# Fitting a nanobody to a protein adenylyltransferase

The surface this nanobody covers on its target, a protein adenylyltransferase, takes in helices, loops and a short strand, with hydrophobic side chains lying among charged ones. All structures and outcomes here are computed, and none has been checked by experiment.

Target sequence: MKSLEEIEEILRRHKDELHKRFGVKKIAIFGSYARGEADELSDIDILIEFERPIGWEIVDLKEYLEEILGVRVDLITKNAALSRKRLWEQIRRDIVYV

Starting nanobody: QVQLVETGGGLVQAGGSLRLSCAASGNITNIDFMGWYRQAPGKQRELVAAISSDGRTKYADSVQGRFTISRDNAKNAVYLQMNSLTPEDTAVYFCNAAFFDRDRGGALQTYWGQGTQVTVSS

The predicted pose of the binder on its target:
């Protein structure tokens, strides 16, 4: 199981590709990995803000993230999170931007 | 849970045509994206074509003008008409479906079929 610091380093190394290929403006970790409570069955909760609208490419993005991290990814967009006030308040408390 | 079943694969001569079909079943009524990916031996899986619920499409450059993707929203089904096939199109073709799950804060959920073999002989 990877630590938060290991996940951050992997994401940082791929940040240029994430931006160039998928239009990722900001990427953050939240949930159990951000709180240090993850176990071997935990998915990594990732929030992404895009600089342009994304379509089907988000499927490729999720697969790309799972490949480089070696763990399943639960991917949420910032627009979706902001539309749900309670969810955003929970996410904001734990969020770790990379 | 969503299950995807592909049909329509097989062996065909170069220049021929095949039509792939995939139906999504299970506890889902709104699928944002459906598509077809393929994987040839020794290669990474690649997008072939995708279609959103509003009908917008995307094709890989290598299949543009030869392949046509379509979907039936009422049946949660996606189709790939493949014309002018060449041996380079030989691969396992996978159906994909994705949706944003409103009950889980809009988290993206993705599902993959088991794949169907397409073989194009010269």
């Amino acid at each position: 199981m990877k630590s938060l610091e290991e996940i951050e380093e992997i994401l940082r190394r791929h940040k240029d590709e994430l931006h160039k290929r998928f239009g990722v403006k900001k990427i953050a970790i939240f949930g159990s990995y951000a709180r240090g409570e993850a176990d071997e069955l935990s998915d990594i909760d990732i929030l992404i803000e895009f600089e342009r609208p994304i379509g089907w490419e988000i499927v490729d993005l999720k697969e790309y993230l799972e490949e480089i991290l070696g763990v399943r990814v639960d991917l949420i967009t910032k627009n979706a999170a902001l539309s749900r006030k309670r969810l955003w308040e929970q996410i904001r408390r734990d969020i770790v931007y990379v | 849970q969503v299950q995807l079943v592909e049909t329509g694969g097989g062996l065909v001569q170069a220049g021929g045509s095949l039509r792939l079909s995939c139906a999504a079943s299970g506890n889902i009524t709104n699928i944002d994206f459906m598509g077809w990916y393929r994987q040839a031996p020794g290669k990474q899986r690649e997008l072939v074509a995708a279609i959103s619920s509003d009908g917008r499409t995307k094709y890989a450059d290598s299949v543009q003008g030869r392949f046509t993707i379509s979907r039936d929203n009422a049946k949660n089904a996606v189709y790939l008409q493949m014309n002018s096939l060449t041996p380079e199109d030989t691969a396992v073709y996978f159906c994909n479906a994705a949706f944003f799950d409103r009950d889980r804060g809009g988290a993206l959920q993705t599902y993959w079929g088991q794949g169907t073999q397409v073989t194009v002989s010269s």

Residues are numbered sequentially along each chain, without an antibody numbering scheme. Each mutant is made from, and compared with, the best design so far, called the baseline.

## F33Y and F100L

What comes of adding a hydroxyl in CDR1 while removing a ring in CDR3?

The pair is expected to hurt. Binder Tyr33 keeps phenylalanine's contacts with target Gly55 and Trp56 and adds Ile58. Binder Leu100, however, gives up target Ile58 and only grazes Ala80. The lost ring is a plausible cause, though neither swap is tested alone.

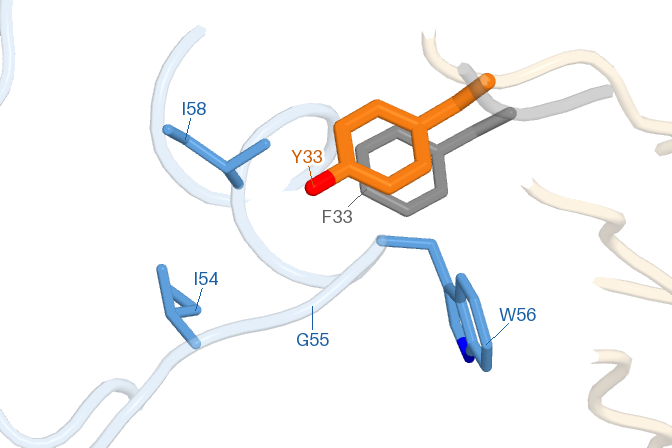
F33Y beside target Gly55, Trp56 and Ile58, with the old side chain gray, the new one orange and target residues blue. The close-ups each come from a single predicted structure, whose polar contacts are dashed; the text goes by what most predictions agree on, which may be fewer bonds.

## G106F

Does a ring in place of this CDR3 glycine matter?

Little change is expected. The glycine skims target Leu75 and Ala80, whereas phenylalanine rests against Ile76, Ala80 and Arg84. Losses nearby may cancel the gain: binder Arg102 drops its backbone hydrogen bond to target Arg84, and binder Ala107 loosens from target Ile76.

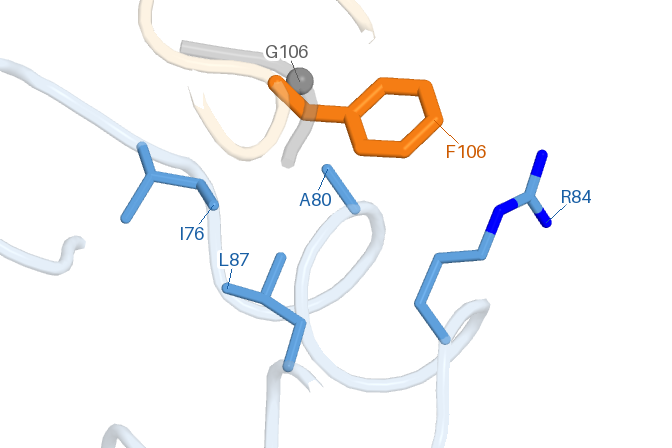
G106F near target Ile76, Ala80 and Arg84.

## K58Y

How does tyrosine compare with lysine in CDR2?

This swap is expected to help, and it enters the baseline. Binder Lys58 lies against target Trp56, yet the tyrosine makes no consistent contact in this model, so the contacts do not explain the gain.

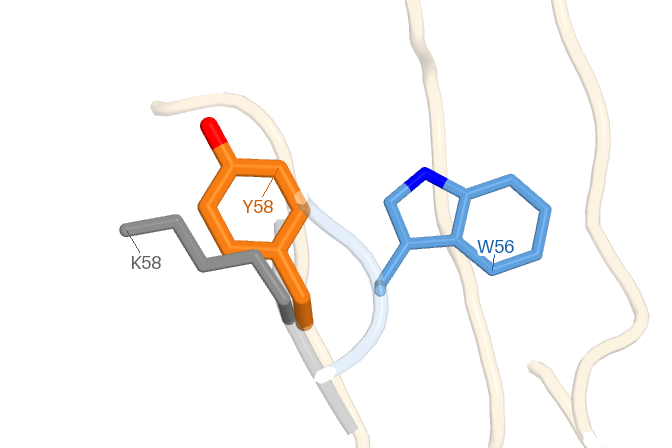
K58Y beside target Trp56.

## A107Y

What if a small CDR3 residue becomes tyrosine?

It is expected to make little difference and is not kept. Alanine brushes target Leu75 and Ile76. Tyrosine presses on both, reaches Phe30 and Asp74, and hydrogen-bonds to Asp45. Binder Phe100 gains target Thr77, while binder Thr110 loses target Lys62. A wider footprint need not improve predicted binding.

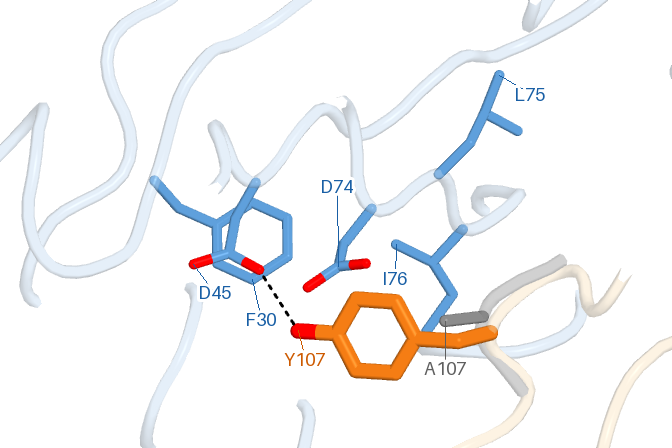
A107Y among target Phe30, Asp45, Asp74, Leu75 and Ile76.

## N96D and L108M

How does CDR3 respond to a new acid and a methionine?

Together they are expected to hurt badly. In the baseline, binder Asn96 grazes target Val59, while binder Leu108 nestles against target Ile58 and Lys62 and shares a backbone hydrogen bond with Leu75. The mutant cannot be placed reliably on the target, and either swap could be responsible.

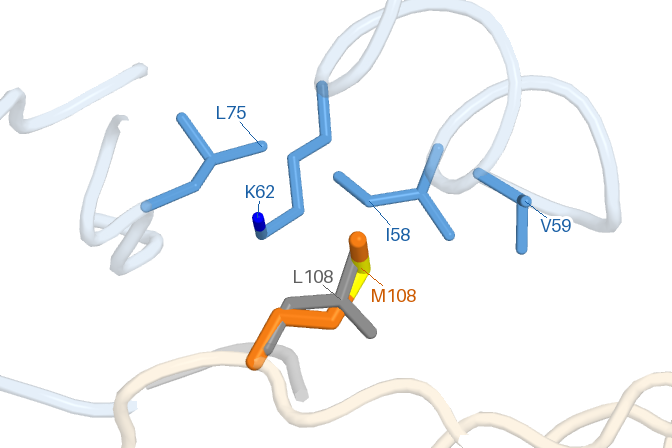
L108M with target Ile58, Val59, Lys62 and Leu75.

## M34V and R104Q

What follows from shortening a CDR1 side chain and neutralizing a CDR3 arginine?

The expected effect is to hurt binding. Neither position holds a stable target contact before or after, although binder Arg104 pairs with target Asp74 in the starting model. Binder Trp112 loses target Glu63 as binder Phe100 gains target Thr77, so the effect may be indirect.

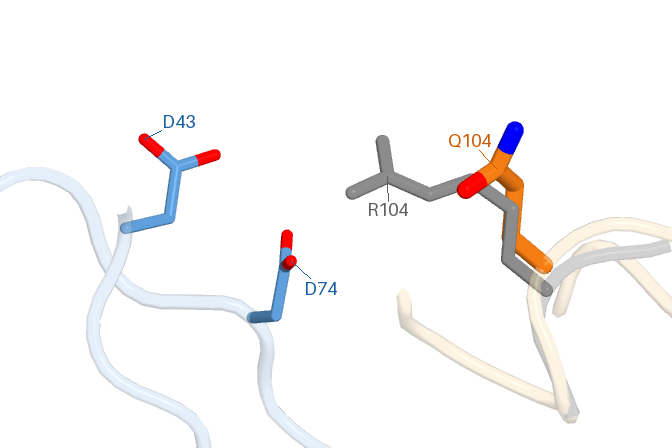
R104Q near target Asp43 and Asp74.

## G105S

Does a small polar side chain at this CDR3 glycine change anything?

Serine is expected to help and is carried forward. Glycine lightly touches target Ile76, Ala80, Arg84 and Leu87, and serine skims only Ile76 and Leu87. Binder Phe100 gains target Thr77, but that also happens in discarded mutants. Serine may instead act by restricting the loop's flexibility.

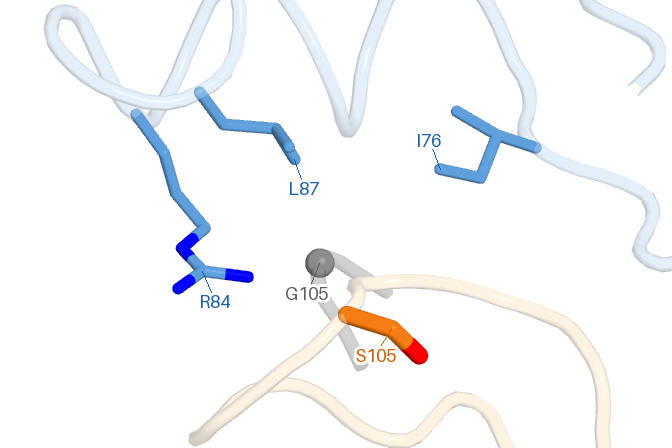
G105S near target Ile76, Arg84 and Leu87.

## G106F beside Ser105

Does phenylalanine behave differently with serine next door?

Again it is expected neither to help nor to hurt. Glycine's faint contacts with target Leu75, Ile76 and Ala80 give way to a ring lying on Arg84 and Leu87, with no predicted reward. Glycine stays.

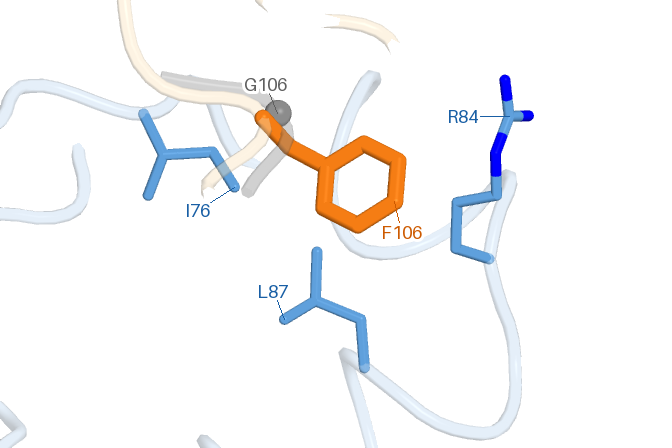
G106F near target Ile76, Arg84 and Leu87.

## D103R

What does reversing a CDR3 charge do?

The expected effect is neutral, so the baseline stands. Aspartate and arginine both merely graze target Arg84, perhaps too loosely for their charge to count.

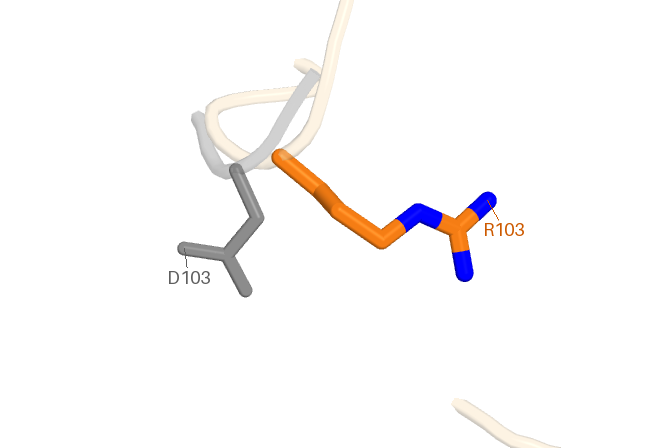
D103R, with no target residue close enough to draw.

## A107P

How does proline fare in place of this CDR3 alanine?

It is expected to hurt severely. Both residues brush target Leu75 and Ile76, a faint touch on Asp74 disappears, and binder Tyr37 even gains packing against target Asp60. These contacts explain little. Since tyrosine is tolerated here, the likely problem is proline's constrained backbone, right beside the backbone hydrogen bond of binder Leu108.

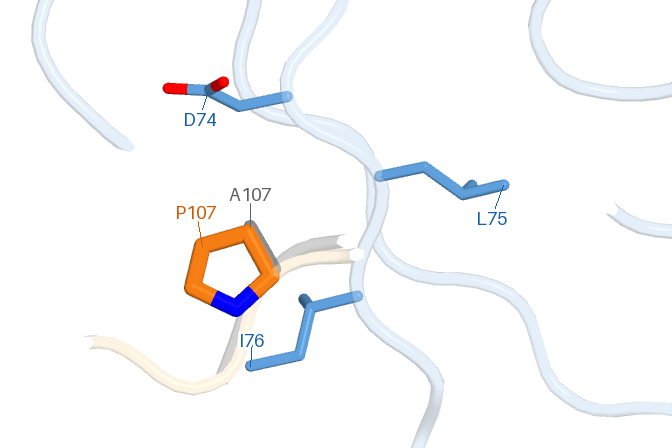
A107P beside target Asp74, Leu75 and Ile76.

## N96S

What about a shorter polar residue at the base of CDR3?

This swap is expected to hurt. Asparagine and serine both skim target Val59, and binder Thr110 gains contact with that valine. The contacts offer no explanation, though asparagine may support the loop's own structure.

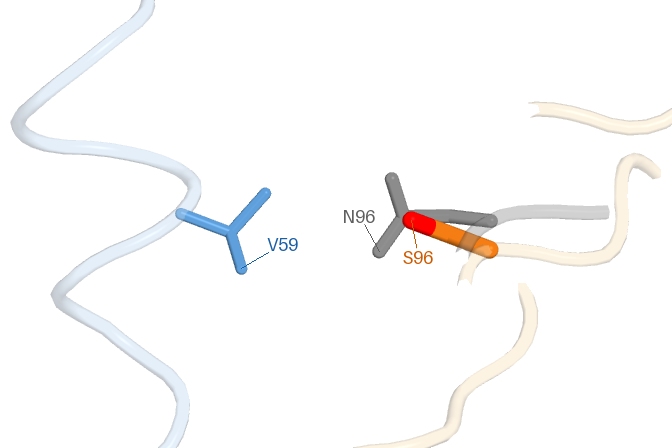
N96S near target Val59.

## G106W and L108K

What happens when tryptophan and lysine enter CDR3 together?

They are expected to hurt greatly, and no dependable binding arrangement emerges. In the baseline, binder Gly106 makes only light contacts, whereas Leu108 fits against target Ile58, Lys62 and Leu75. A positive charge may suit that largely hydrophobic spot poorly, especially beside another lysine, but tryptophan's bulk could also contribute.

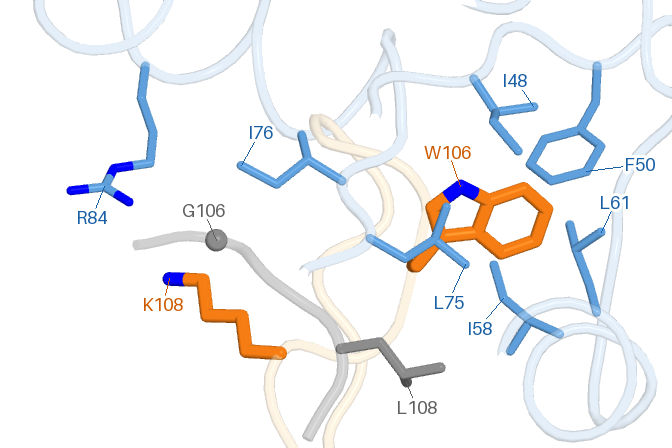
G106W and L108K laid onto the earlier design's pose, near target Ile58, Leu75, Ile76 and Arg84.

## F33V and T110I

How do branched hydrophobic residues in CDR1 and CDR3 perform?

The pair is expected to help, and both swaps join the baseline. Binder Val33 covers target Gly55, Trp56 and Ile58, as phenylalanine does. Binder Ile110 keeps threonine's contact with target Lys62 and adds Val59, a natural partner for a nonpolar side chain.

Elsewhere, binder Arg56 hydrogen-bonds to the backbone of target Ile54, binder Phe100 reaches that same residue, and binder Ala98 meets target Ile58. The surfaces may be settling closer, but neither swap can take sole credit.

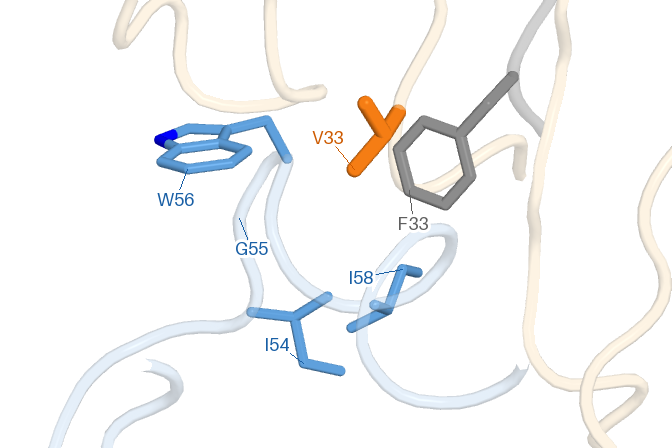
F33V beside target Ile54, Gly55, Trp56 and Ile58.

## G106F and A107Y

What do these two CDR3 rings do in combination?

Binding is expected to stay about level, and neither is kept. Replacing light contacts, binder Phe106 covers target Ile76, Ala80, Arg84 and Leu87. Binder Tyr107 lies on target Asp74 and Ile76 and hydrogen-bonds to Asp45. Binder Arg102 loses target Ala80. This patch seems to accept these rings without rewarding them.

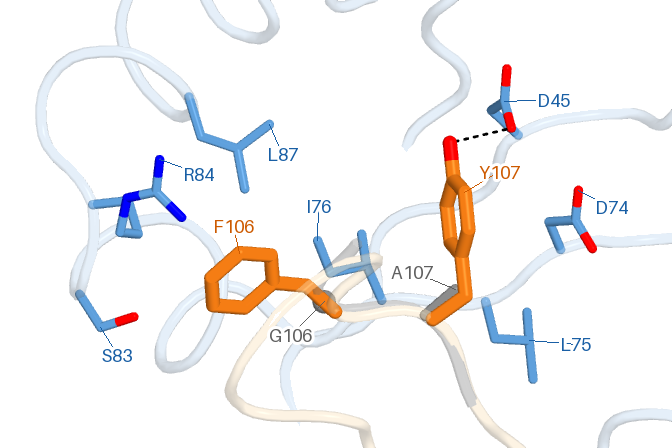
G106F and A107Y near target Asp45, Asp74, Ile76, Arg84 and Leu87.

## D54K

Does a charge reversal in CDR2 register?

It is expected to hurt. Neither aspartate nor lysine steadily touches the target. However, binder Arg56 trades its hydrogen bond to target Ile54 for contact with target Trp56, and binder Phe100 loses target Leu75. The aspartate may help orient the nearby arginine.

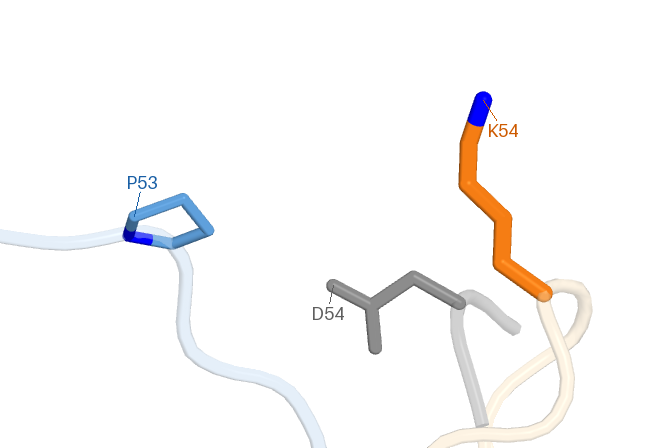
D54K near target Pro53.

## D54N and Y58I

What if that aspartate becomes neutral and the CDR2 tyrosine becomes isoleucine?

This mutant is expected to hurt a great deal. Binder Asn54 also lacks a stable contact, and binder Ile58 rests on target Trp56, as the tyrosine does in this baseline. Binder Arg56 again loses its hydrogen bond, and binder Phe100 leaves target Ile58 and Leu75. That fits a supporting role for the aspartate, although removing the ring may add to the damage.

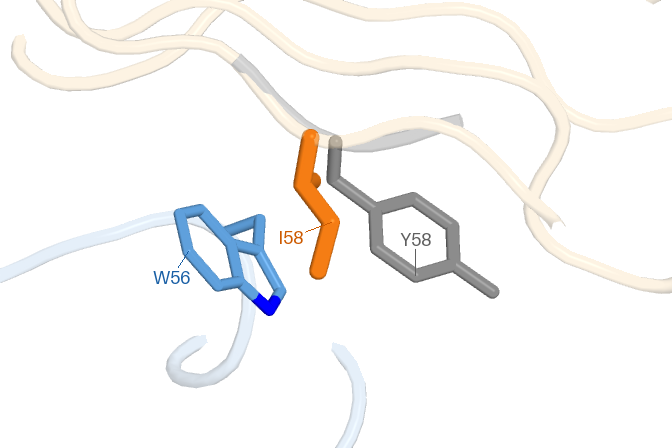
Y58I beside target Trp56.

## I110L

Are these two isomers interchangeable in CDR3?

Leucine is expected to hurt. Both contact target Val59 and Lys62, so the partners do not explain the difference. Isoleucine's branching near the backbone may give a better fit.

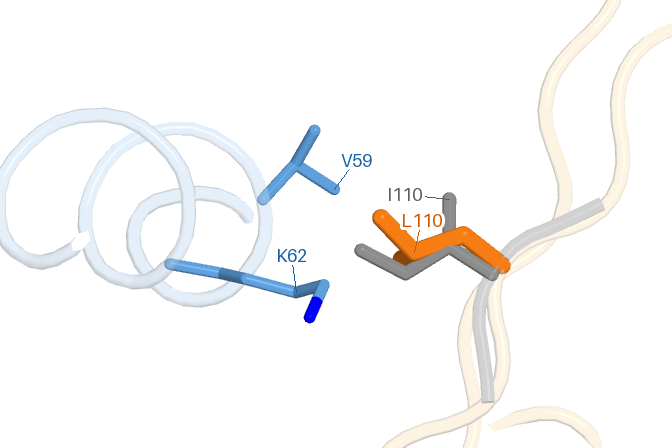
I110L beside target Val59 and Lys62.

## A98V and L108E

What results from enlarging one CDR3 residue and making another acidic?

The combination is expected to hurt heavily. Binder Glu108 keeps leucine's contacts with target Ile58 and Leu75, including the backbone pairing, and adds a salt bridge to Lys62 and another hydrogen bond to Leu75. Binder Val98 only grazes target Ile58, where alanine sits snugly. Binder Arg56 and Phe100 both lose target Ile54, and Phe100 also loses target Leu75. Burying a charge, crowding by valine, or both may outweigh the new polar bonds.

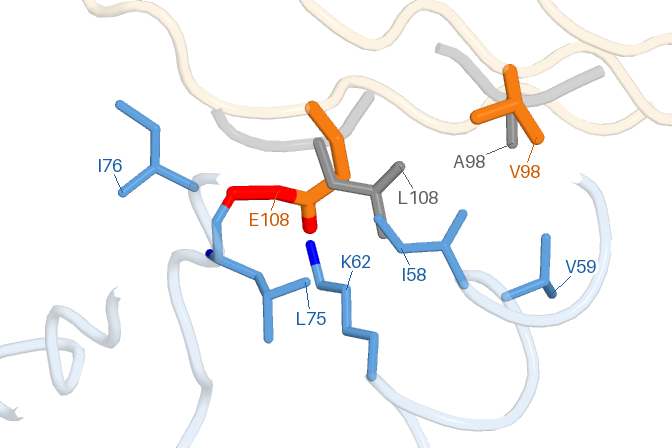
L108E and A98V near target Ile58, Val59, Lys62 and Leu75.

## What this target wants

The best design carries F33V, K58Y, G105S and T110I. It is predicted to be far better than the start, with a confidently modelled interface.

Final sequence: QVQLVETGGGLVQAGGSLRLSCAASGNITNIDVMGWYRQAPGKQRELVAAISSDGRTYYADSVQGRFTISRDNAKNAVYLQMNSLTPEDTAVYFCNAAFFDRDRSGALQIYWGQGTQVTVSS

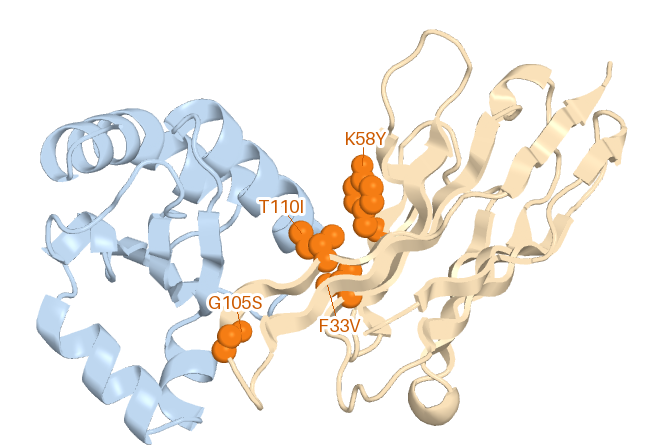
The final complex, with the target pale blue, the binder pale orange and side chains that differ from the start as orange spheres.

The predictions favor close hydrophobic cover of target Ile58, supplied by binder Val33, Ala98, Phe100 and Leu108, with Leu108 also pairing with the backbone of target Leu75. They favor isoleucine at binder position 110, against target Val59 and Lys62, and tyrosine at binder position 58, by target Trp56. Polar contacts border this core: binder Tyr37, Arg45 and Arg56 engage target Asp60, Glu63 and the Ile54 backbone, respectively.

Binder Asp54, Asn96 and Ser105 are also favored despite making little contact, while rings at binder positions 106 and 107 bring no predicted gain. The predictions argue against proline at 107. They also suggest keeping Phe100 and Leu108, although those two are only ever replaced alongside a second swap.